# An antibody Fv against a LysR-type domain from Veillonella seminalis

The Fv covered a surface where one helix ends, turns through a short loop and lies beside a second, largely hydrophobic helix, with charged residues at the edges. The target was an HTH lysR-type domain-containing protein from Veillonella seminalis. All structures and binding effects described here were computed, and none was measured.

Target: MLNQLRYFLAVVKYHNFTEAAEVCHISQSAISQQIKALEQDLGVQLLSRQGRSFEMTAAGEMFYQRGL

Starting Fv: VH: QVQLVQSGGGVVQPGRSLKLSCLASGYTFTDHWINWVKQRPGRGLEWIGRIDPADGTTHYNQDFKDRFTISRDKSKNTLYLQMNSLRPEDTAVYYCARIEIIALQDWGQGTLVTVSS VL: DIQMTQSPSTLSASVGDRVTITCKASENILFLLSWYQQKPGKAPKLLIYGADLLHTGVPSRFSGSGSGTDFTLTISSLQPDDFATYYCGQSKSRPGTFGQGTKVEVK

In silico complex, binder last:
Amino acid sequence: MLNQLRYFLAVVKYHNFTEAAEVCHISQSAISQQIKALEQDLGVQLLSRQGRSFEMTAAGEMFYQRGL
Amino acid sequence: QVQLVQSGGGVVQPGRSLKLSCLASGYTFTDHWINWVKQRPGRGLEWIGRIDPADGTTHYNQDFKDRFTISRDKSKNTLYLQMNSLRPEDTAVYYCARIEIIALQDWGQGTLVTVSS
Amino acid sequence: DIQMTQSPSTLSASVGDRVTITCKASENILFLLSWYQQKPGKAPKLLIYGADLLHTGVPSRFSGSGSGTDFTLTISSLQPDDFATYYCGQSKSRPGTFGQGTKVEVK
């Protein structure tokens, strides 16, 4: 869970899956899968995707503020 | 406003099956997981499982996994709890509840199931 | 499974009292704890989420605190509407689990 939270925080920080993946030294598909797995473990969405962009959900904002 | 309207309960004999319904309205159905919670008379709350309505992914408490199935119908904005091989200890009020952040924010009114011979 | 233990199981109090209910988790649940109020014949109602965040419409006399394994719900000045049963619940690990409940009743 903590590593997946780190990946989530990176995606939010860079507002870009590709940049976050590069910084975290994993593929874009891997970071996307890890964030999906985190959402499944929590039972909530952290990101809401619209076309090519995304936004944080209310749950995502709470986790981001907590730095977890 | 968010509403979860429950139906489908009743009195049944041991060994029978029952399917509970939870009709959701007032929000985008696919944006939030729905949880099922059991409460036996005079007892606390017990988590049964949950479903992501977007893709149908389910998670179960192991105590219920072999007899209970959670499903949804996106065209009807409805969640279901299928309960098989019912036992007297399944006598309880069953709630559907919507998670919003990390908590069960919106609850249905509850459905009473009585398993009695 | 993460066991949630509430104390006390029953609490007698008068209107105006400061009421404190504790919830202990058998392992670290971070801040992933919520508090619920339930009255007879009704569904539970969310009071506090994220250990200390007040849910919309809940009176400010309710507050939550704690993290890790030890959590507290406080009612600063008990009102007639607050006689009910209170549950804590964790959402850190599956299966989600609840405390056994604390009944707050009139003294």

Numbering is sequential along each chain. Antibody residues carry VH or VL, and unprefixed residues belong to the target. Each design was built on, and compared with, the best so far, called the incumbent.

## The helix end and the Phe63 patch

The first design changed VH Arg50 to Leu and VH Thr57 to His. The arginine had hydrogen-bonded to the backbone of Gln40, Asp41 and Leu42, while the threonine grazed Gln40. Predicted affinity fell sharply. No reliable pose emerged, but a plausible cause was that leucine cannot donate hydrogen bonds to the carbonyls exposed at a helix end.

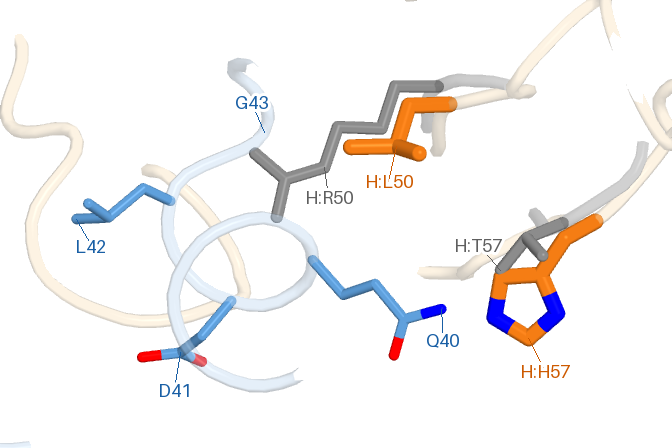
VH Arg50 to Leu and VH Thr57 to His near Gln40, Asp41 and Leu42, with old side chains gray, new ones orange and target residues blue. These views use one predicted model apiece and draw its polar contacts as dashes; some don't hold up in repeat predictions, and the text doesn't count them.

Next came VL Leu30 to Tyr, at a position skimming Leu68, and VL Phe31 to Tyr, whose ring lay against Met62, Phe63, Arg66 and Leu68. Predicted binding was essentially unchanged, and the incumbent stayed. VL Tyr30 reached Leu2 and VL Tyr31 kept Met62, Phe63 and Arg66, suggesting a roughly even trade.

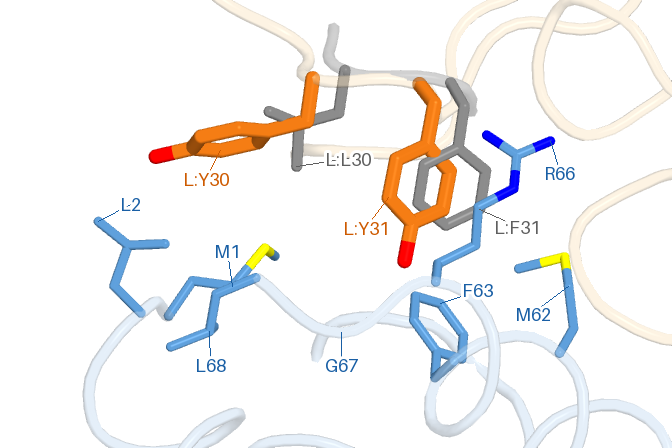
VL Phe31 to Tyr and VL Leu30 to Tyr with Leu2, Met62, Phe63, Arg66 and Leu68.

VH Asp31 to Arg was paired with VH Ile102 to Phe. The aspartate had brushed Gln45, and the isoleucine had rested on Met62 and Phe63. This was a better predicted binder and became the incumbent. VH Phe102 added Leu42, Val44, Leu46 and Ala59, and the VH Thr30 backbone bonded to Gln45, although VL Leu32 lost Phe63. VH Arg31 made only glancing contacts, so filling the hydrophobic pocket seemed the likelier explanation, though neither mutation was tested alone.

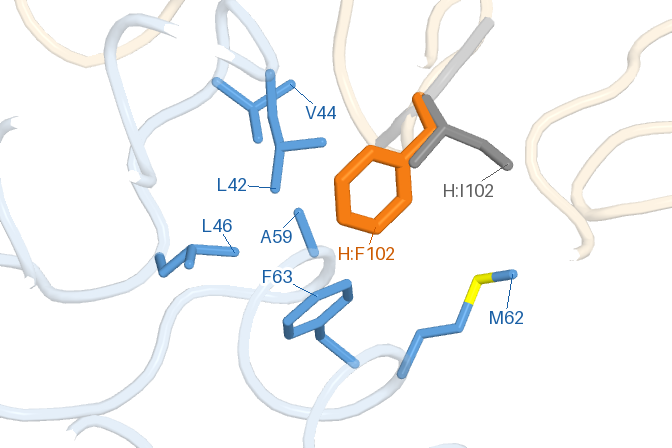
VH Ile102 to Phe among Leu42, Val44, Leu46, Ala59, Met62 and Phe63.

VL Leu32, now just grazing Leu42, went to Ile, while VL Gly50, whose backbone bonded to Arg66, went to Arg. The pair was predicted to impair binding severely. VL Ile32 found no lasting contact, and VL Arg50 lay against Met62 and Arg66, bringing positive charges together. Repulsion and crowding may explain why VL Phe31 and VL Leu53 both lost Met62.

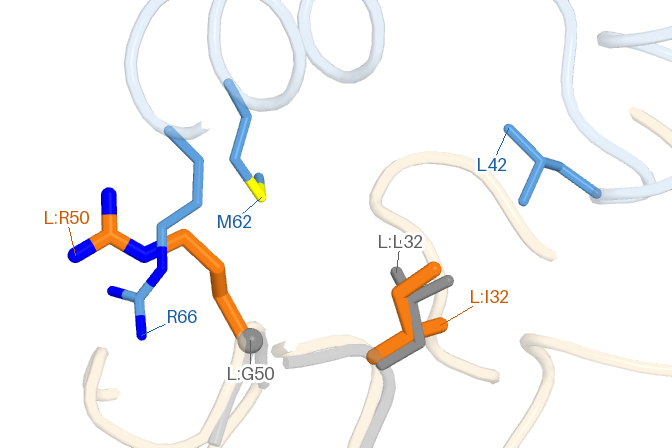
VL Gly50 to Arg and VL Leu32 to Ile with Leu42, Met62 and Arg66.

A single mutation followed, VL Phe31 to Trp, where the ring touched Met62, Phe63 and Arg66. Predicted affinity rose, and the tryptophan was carried forward. Its partners were the same, so the broader indole probably just covered them more fully.

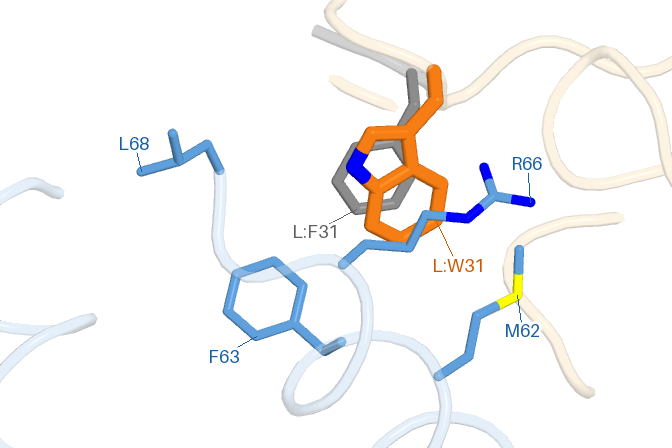
VL Phe31 to Trp beside Met62, Phe63, Arg66 and Leu68.

## The charged edges and the Gly43 loop

The next design combined VH Asp52 to Leu with VL Ser91 to Asn. The aspartate had formed a salt bridge with Lys36 and a hydrogen bond with Gln45, and the serine had only skimmed Leu42. The result was a poorer predicted binder. VL Asn91 bonded to the Leu42 backbone, but VH Leu52 held nothing steadily. VH Asp55 also lost Lys36, VH Thr30 lost Gln45 and VH Ile101 lost Met62, which together probably outweighed the new bond.

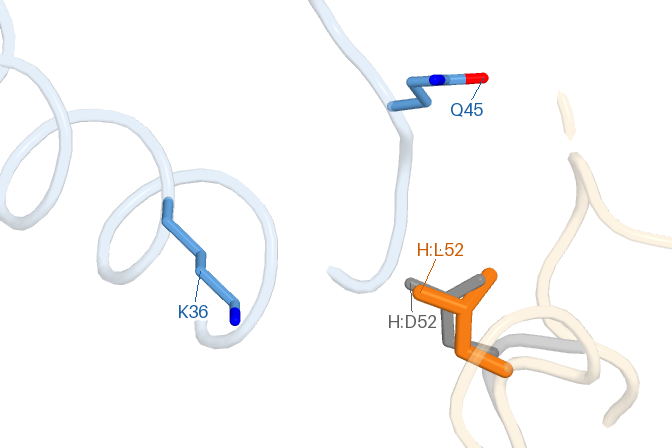
VH Asp52 to Leu near Lys36 and Gln45.

VH Arg50 to Asp was then tried with VL Gly50 to Trp. The arginine had bonded to the Gln40 and Asp41 backbone and leaned on Gly43, while the glycine's backbone held Arg66. Predicted affinity dropped steeply. VH Asp50 scarcely reached Gly43, and a carboxylate is ill suited to carbonyl oxygens. VL Trp50 settled on Met62 and Arg66, while VL Trp31 lost Met62 and Phe63, as though crowded out. A new bond from VL Arg94 to the Gln40 backbone did not compensate.

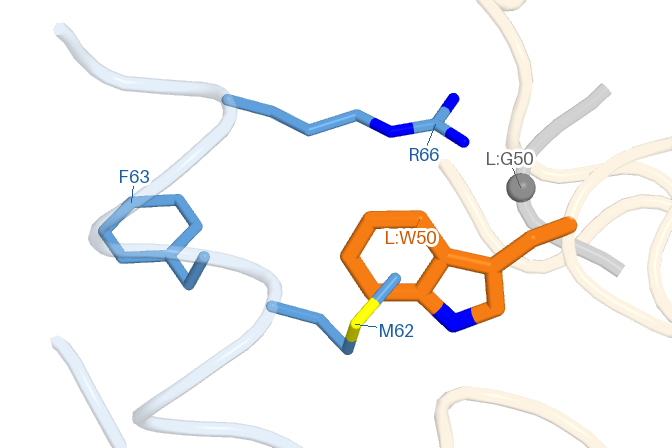
VL Gly50 to Trp with Met62, Phe63 and Arg66.

Another design changed VH Trp33 to Asp and VL Leu32 to Trp. The original tryptophan had covered Gln40, Gly43 and Val44, whereas the leucine had little more than a brush with Leu42. These mutations were predicted to diminish binding greatly. With no dependable pose, the cause remained uncertain: losing the ring over the loop, adding bulk in VL, or both.

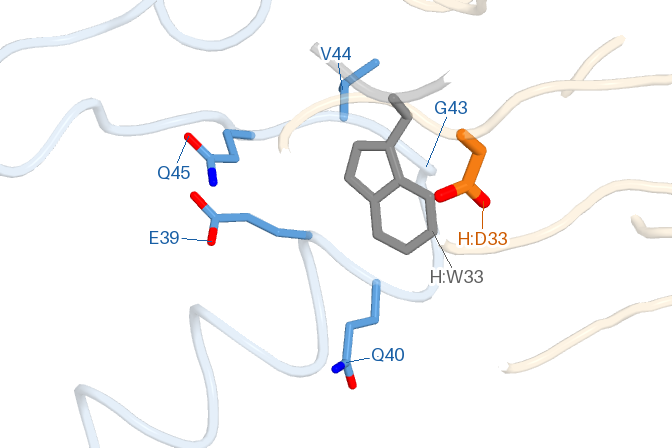
VH Trp33 to Asp near Gln40, Gly43, Val44 and Gln45.

VH Trp33 to Leu, at that same spot over the loop, came with VL Asp52 to Gly, which replaced the salt-bridge partner of Arg66. Predicted affinity fell. VH Leu33 kept only Gly43, VL Gly52 had no stable contact, and VH Asp52 lost Gln45. VH Ile99 picked up Gly43, apparently too little to offset the smaller side chain and missing charge pair.

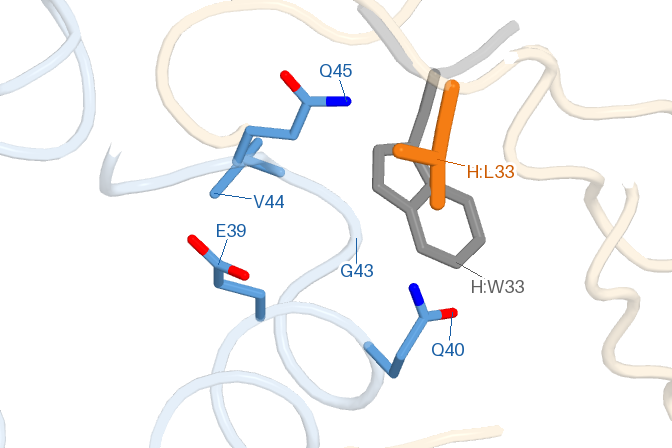
VH Trp33 to Leu beside Gln40, Gly43, Val44 and Gln45.

VL Trp31 to Tyr and VL Asp52 to Tyr altered the ring on Met62, Phe63 and Arg66 together with the salt bridge to Arg66. This was a far poorer predicted binder. VL Tyr31 missed Phe63, VL Tyr52 offered Arg66 a neutral hydrogen bond and packing, and VH contacts with Lys36, Gln45 and Met62 lapsed. Tyrosine had earlier seemed comparable to phenylalanine at VL 31, so giving up tryptophan's advantage and the charge pair probably both mattered.

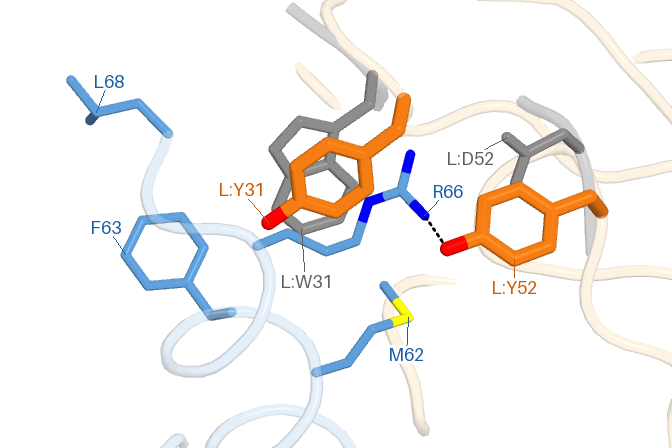
VL Trp31 to Tyr and VL Asp52 to Tyr with Met62, Phe63 and Arg66.

VH Trp33 to Leu was next paired with VH Arg31 to Asp. The tryptophan had spanned Gln40, Gly43 and Val44, and the arginine had lightly touched Gln45, Ser48 and Glu55. The combination was predicted to impair binding. VH Asp31 grazed Gln45, and VH Leu33 again reached only Gly43. VH Asp52 lost Gln45 and VH Asp55 lost Lys36. The pattern shared by both leucine designs suggested that the large ring helped seat the neighbouring CDR-H2.

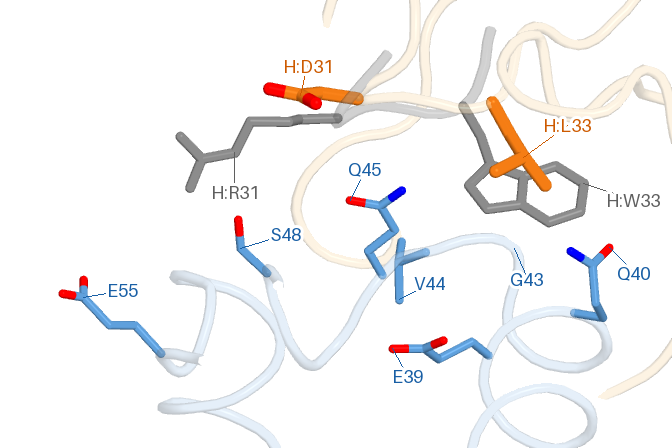
VH Trp33 to Leu and VH Arg31 to Asp with Gln40, Gly43, Val44, Gln45, Ser48 and Glu55.

VH Arg50 to Leu and VH Thr57 to His were then applied to the current incumbent, where the arginine held the Gln40 and Asp41 backbone and the threonine skimmed Gln40. Predicted affinity declined, though less drastically than before. VH His57 packed against Gln40, but VH Leu50 only brushed Gly43, VH Trp33 lost Val44, and the bonds to Gln45 disappeared. The arginine had probably been anchoring this whole side.

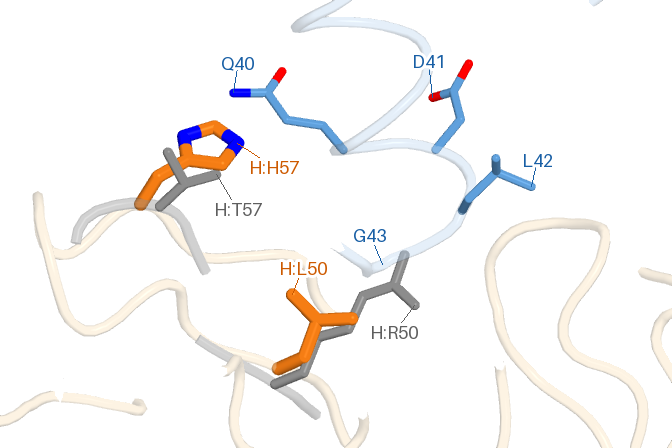
VH Arg50 to Leu and VH Thr57 to His beside Gln40, Asp41, Leu42 and Gly43.

## CDR-H3 and the neighbouring VL loops

VH Ile99 to Phe, at a position touching Val44, accompanied VL Leu53 to Ile, at one touching Met62. The pair was predicted to boost binding, and both were kept. VH Phe99 covered Gly43 as well as Val44, while VL Ile53 stayed on Met62. Glycine leaves its backbone open to a flat ring, which may account for the gain, although the mutations were not separated.

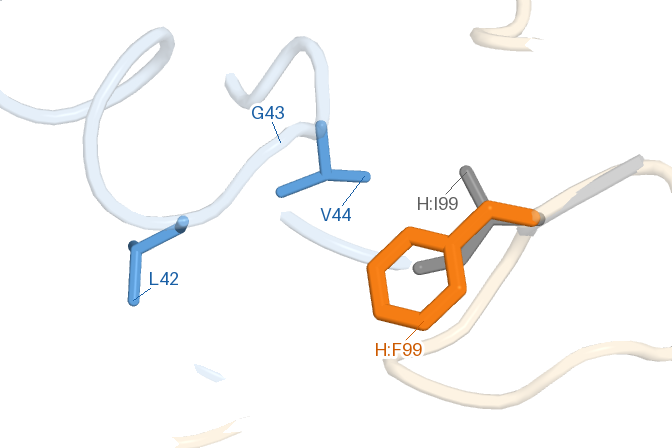
VH Ile99 to Phe with Leu42, Gly43 and Val44.

Then came VH Thr57 to Ile and VL Leu32 to Met. The threonine had grazed Gln40, and the leucine by now had no consistent contact. Predicted affinity rose, making this the incumbent. VH Ile57 packed against Gln40 and VL Met32 reached Leu42 and Phe63, though VH Phe102 gave up Met62. Either could have helped, with flexible methionine plausibly fitting a gap that branched side chains filled poorly.

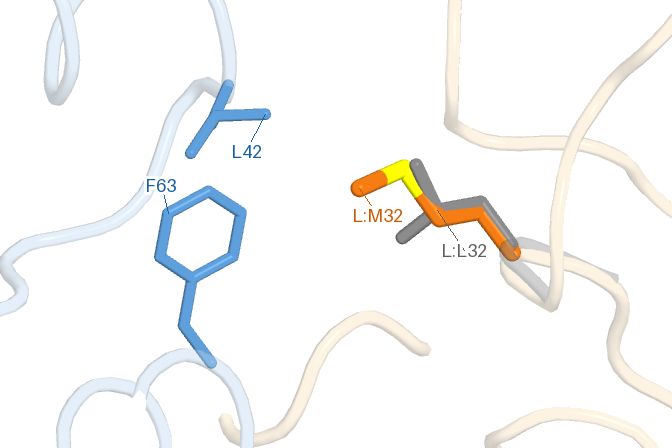
VL Leu32 to Met beside Leu42 and Phe63.

VH Phe102 to Leu and VL Ile53 to Thr changed the ring among Leu42, Val44, Ala59 and Phe63 and a side chain resting on Met62. This design was a much poorer predicted binder. VH Leu102 retained only Val44 and Phe63, VL Thr53 traded Met62 for a hydrogen bond to Arg66, and VH Ile101 lost Ala58 and Met62. Even with VH Arg50 gaining a bond to the Leu42 backbone, polar contacts apparently could not replace the lost packing.

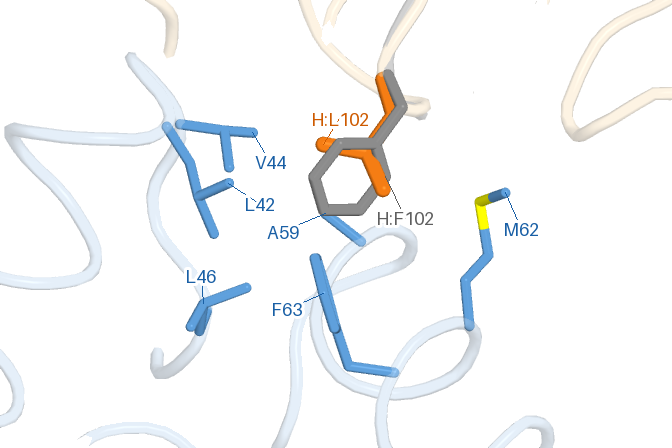
VH Phe102 to Leu among Leu42, Val44, Leu46, Ala59, Met62 and Phe63.

VH Phe99 to Asn and VL Trp31 to Asp replaced the rings lying on Gly43 and Val44 and on Met62, Phe63 and Arg66, respectively. Predicted affinity fell heavily. No trustworthy pose was obtained, but small polar side chains presumably left both patches poorly covered.

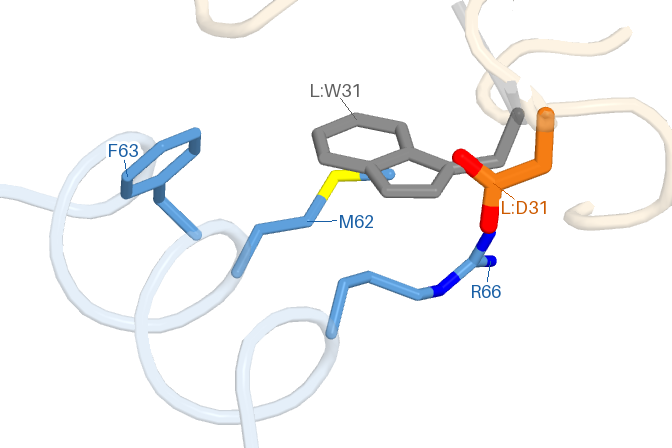
VL Trp31 to Asp, laid onto the incumbent's pose, with Met62, Phe63 and Arg66.

## The whole interface

The best design was the one that introduced VH Ile57 and VL Met32. It also carried VH Arg31, VH Phe99, VH Phe102, VL Trp31 and VL Ile53. It was a far better predicted binder than the starting Fv, with a confidently modelled interface.

Final Fv: VH: QVQLVQSGGGVVQPGRSLKLSCLASGYTFTRHWINWVKQRPGRGLEWIGRIDPADGITHYNQDFKDRFTISRDKSKNTLYLQMNSLRPEDTAVYYCARFEIFALQDWGQGTLVTVSS VL: DIQMTQSPSTLSASVGDRVTITCKASENILWMLSWYQQKPGKAPKLLIYGADILHTGVPSRFSGSGSGTDFTLTISSLQPDDFATYYCGQSKSRPGTFGQGTKVEVK

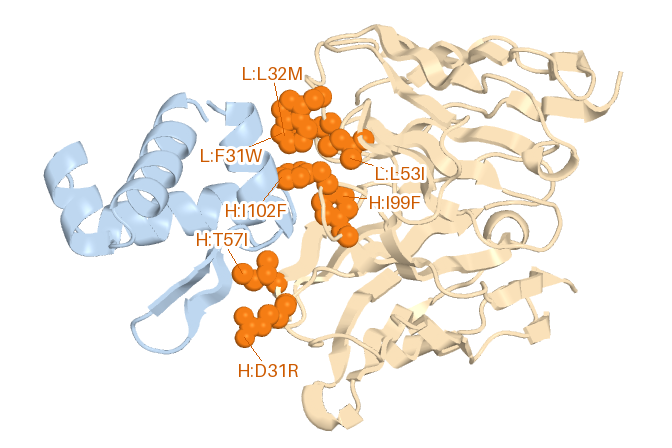
The final complex, with the target pale blue, the Fv pale orange and side chains that differ from the start as orange spheres.

The predictions favored aromatic coverage at the centre: Phe at VH 102 between Leu42, Val44, Ala59 and Phe63, Trp at VH 33 and Phe at VH 99 over the Gly43 loop, and Trp at VL 31 on the second helix. Only the VL 31 gain was isolated. Met at VL 32 and Ile at VH 57 and VL 53 completed the packing.

At the edges, they favored keeping VH Arg50 on the helix-end backbone, VH Asp52 and VH Asp55 at Lys36, and VL Asp52 and VL Gly50 at Arg66. The changes to avoid were shrinking the central rings or making them polar, removing the charged anchors, and putting bulk or positive charge at VL 50 beside Arg66.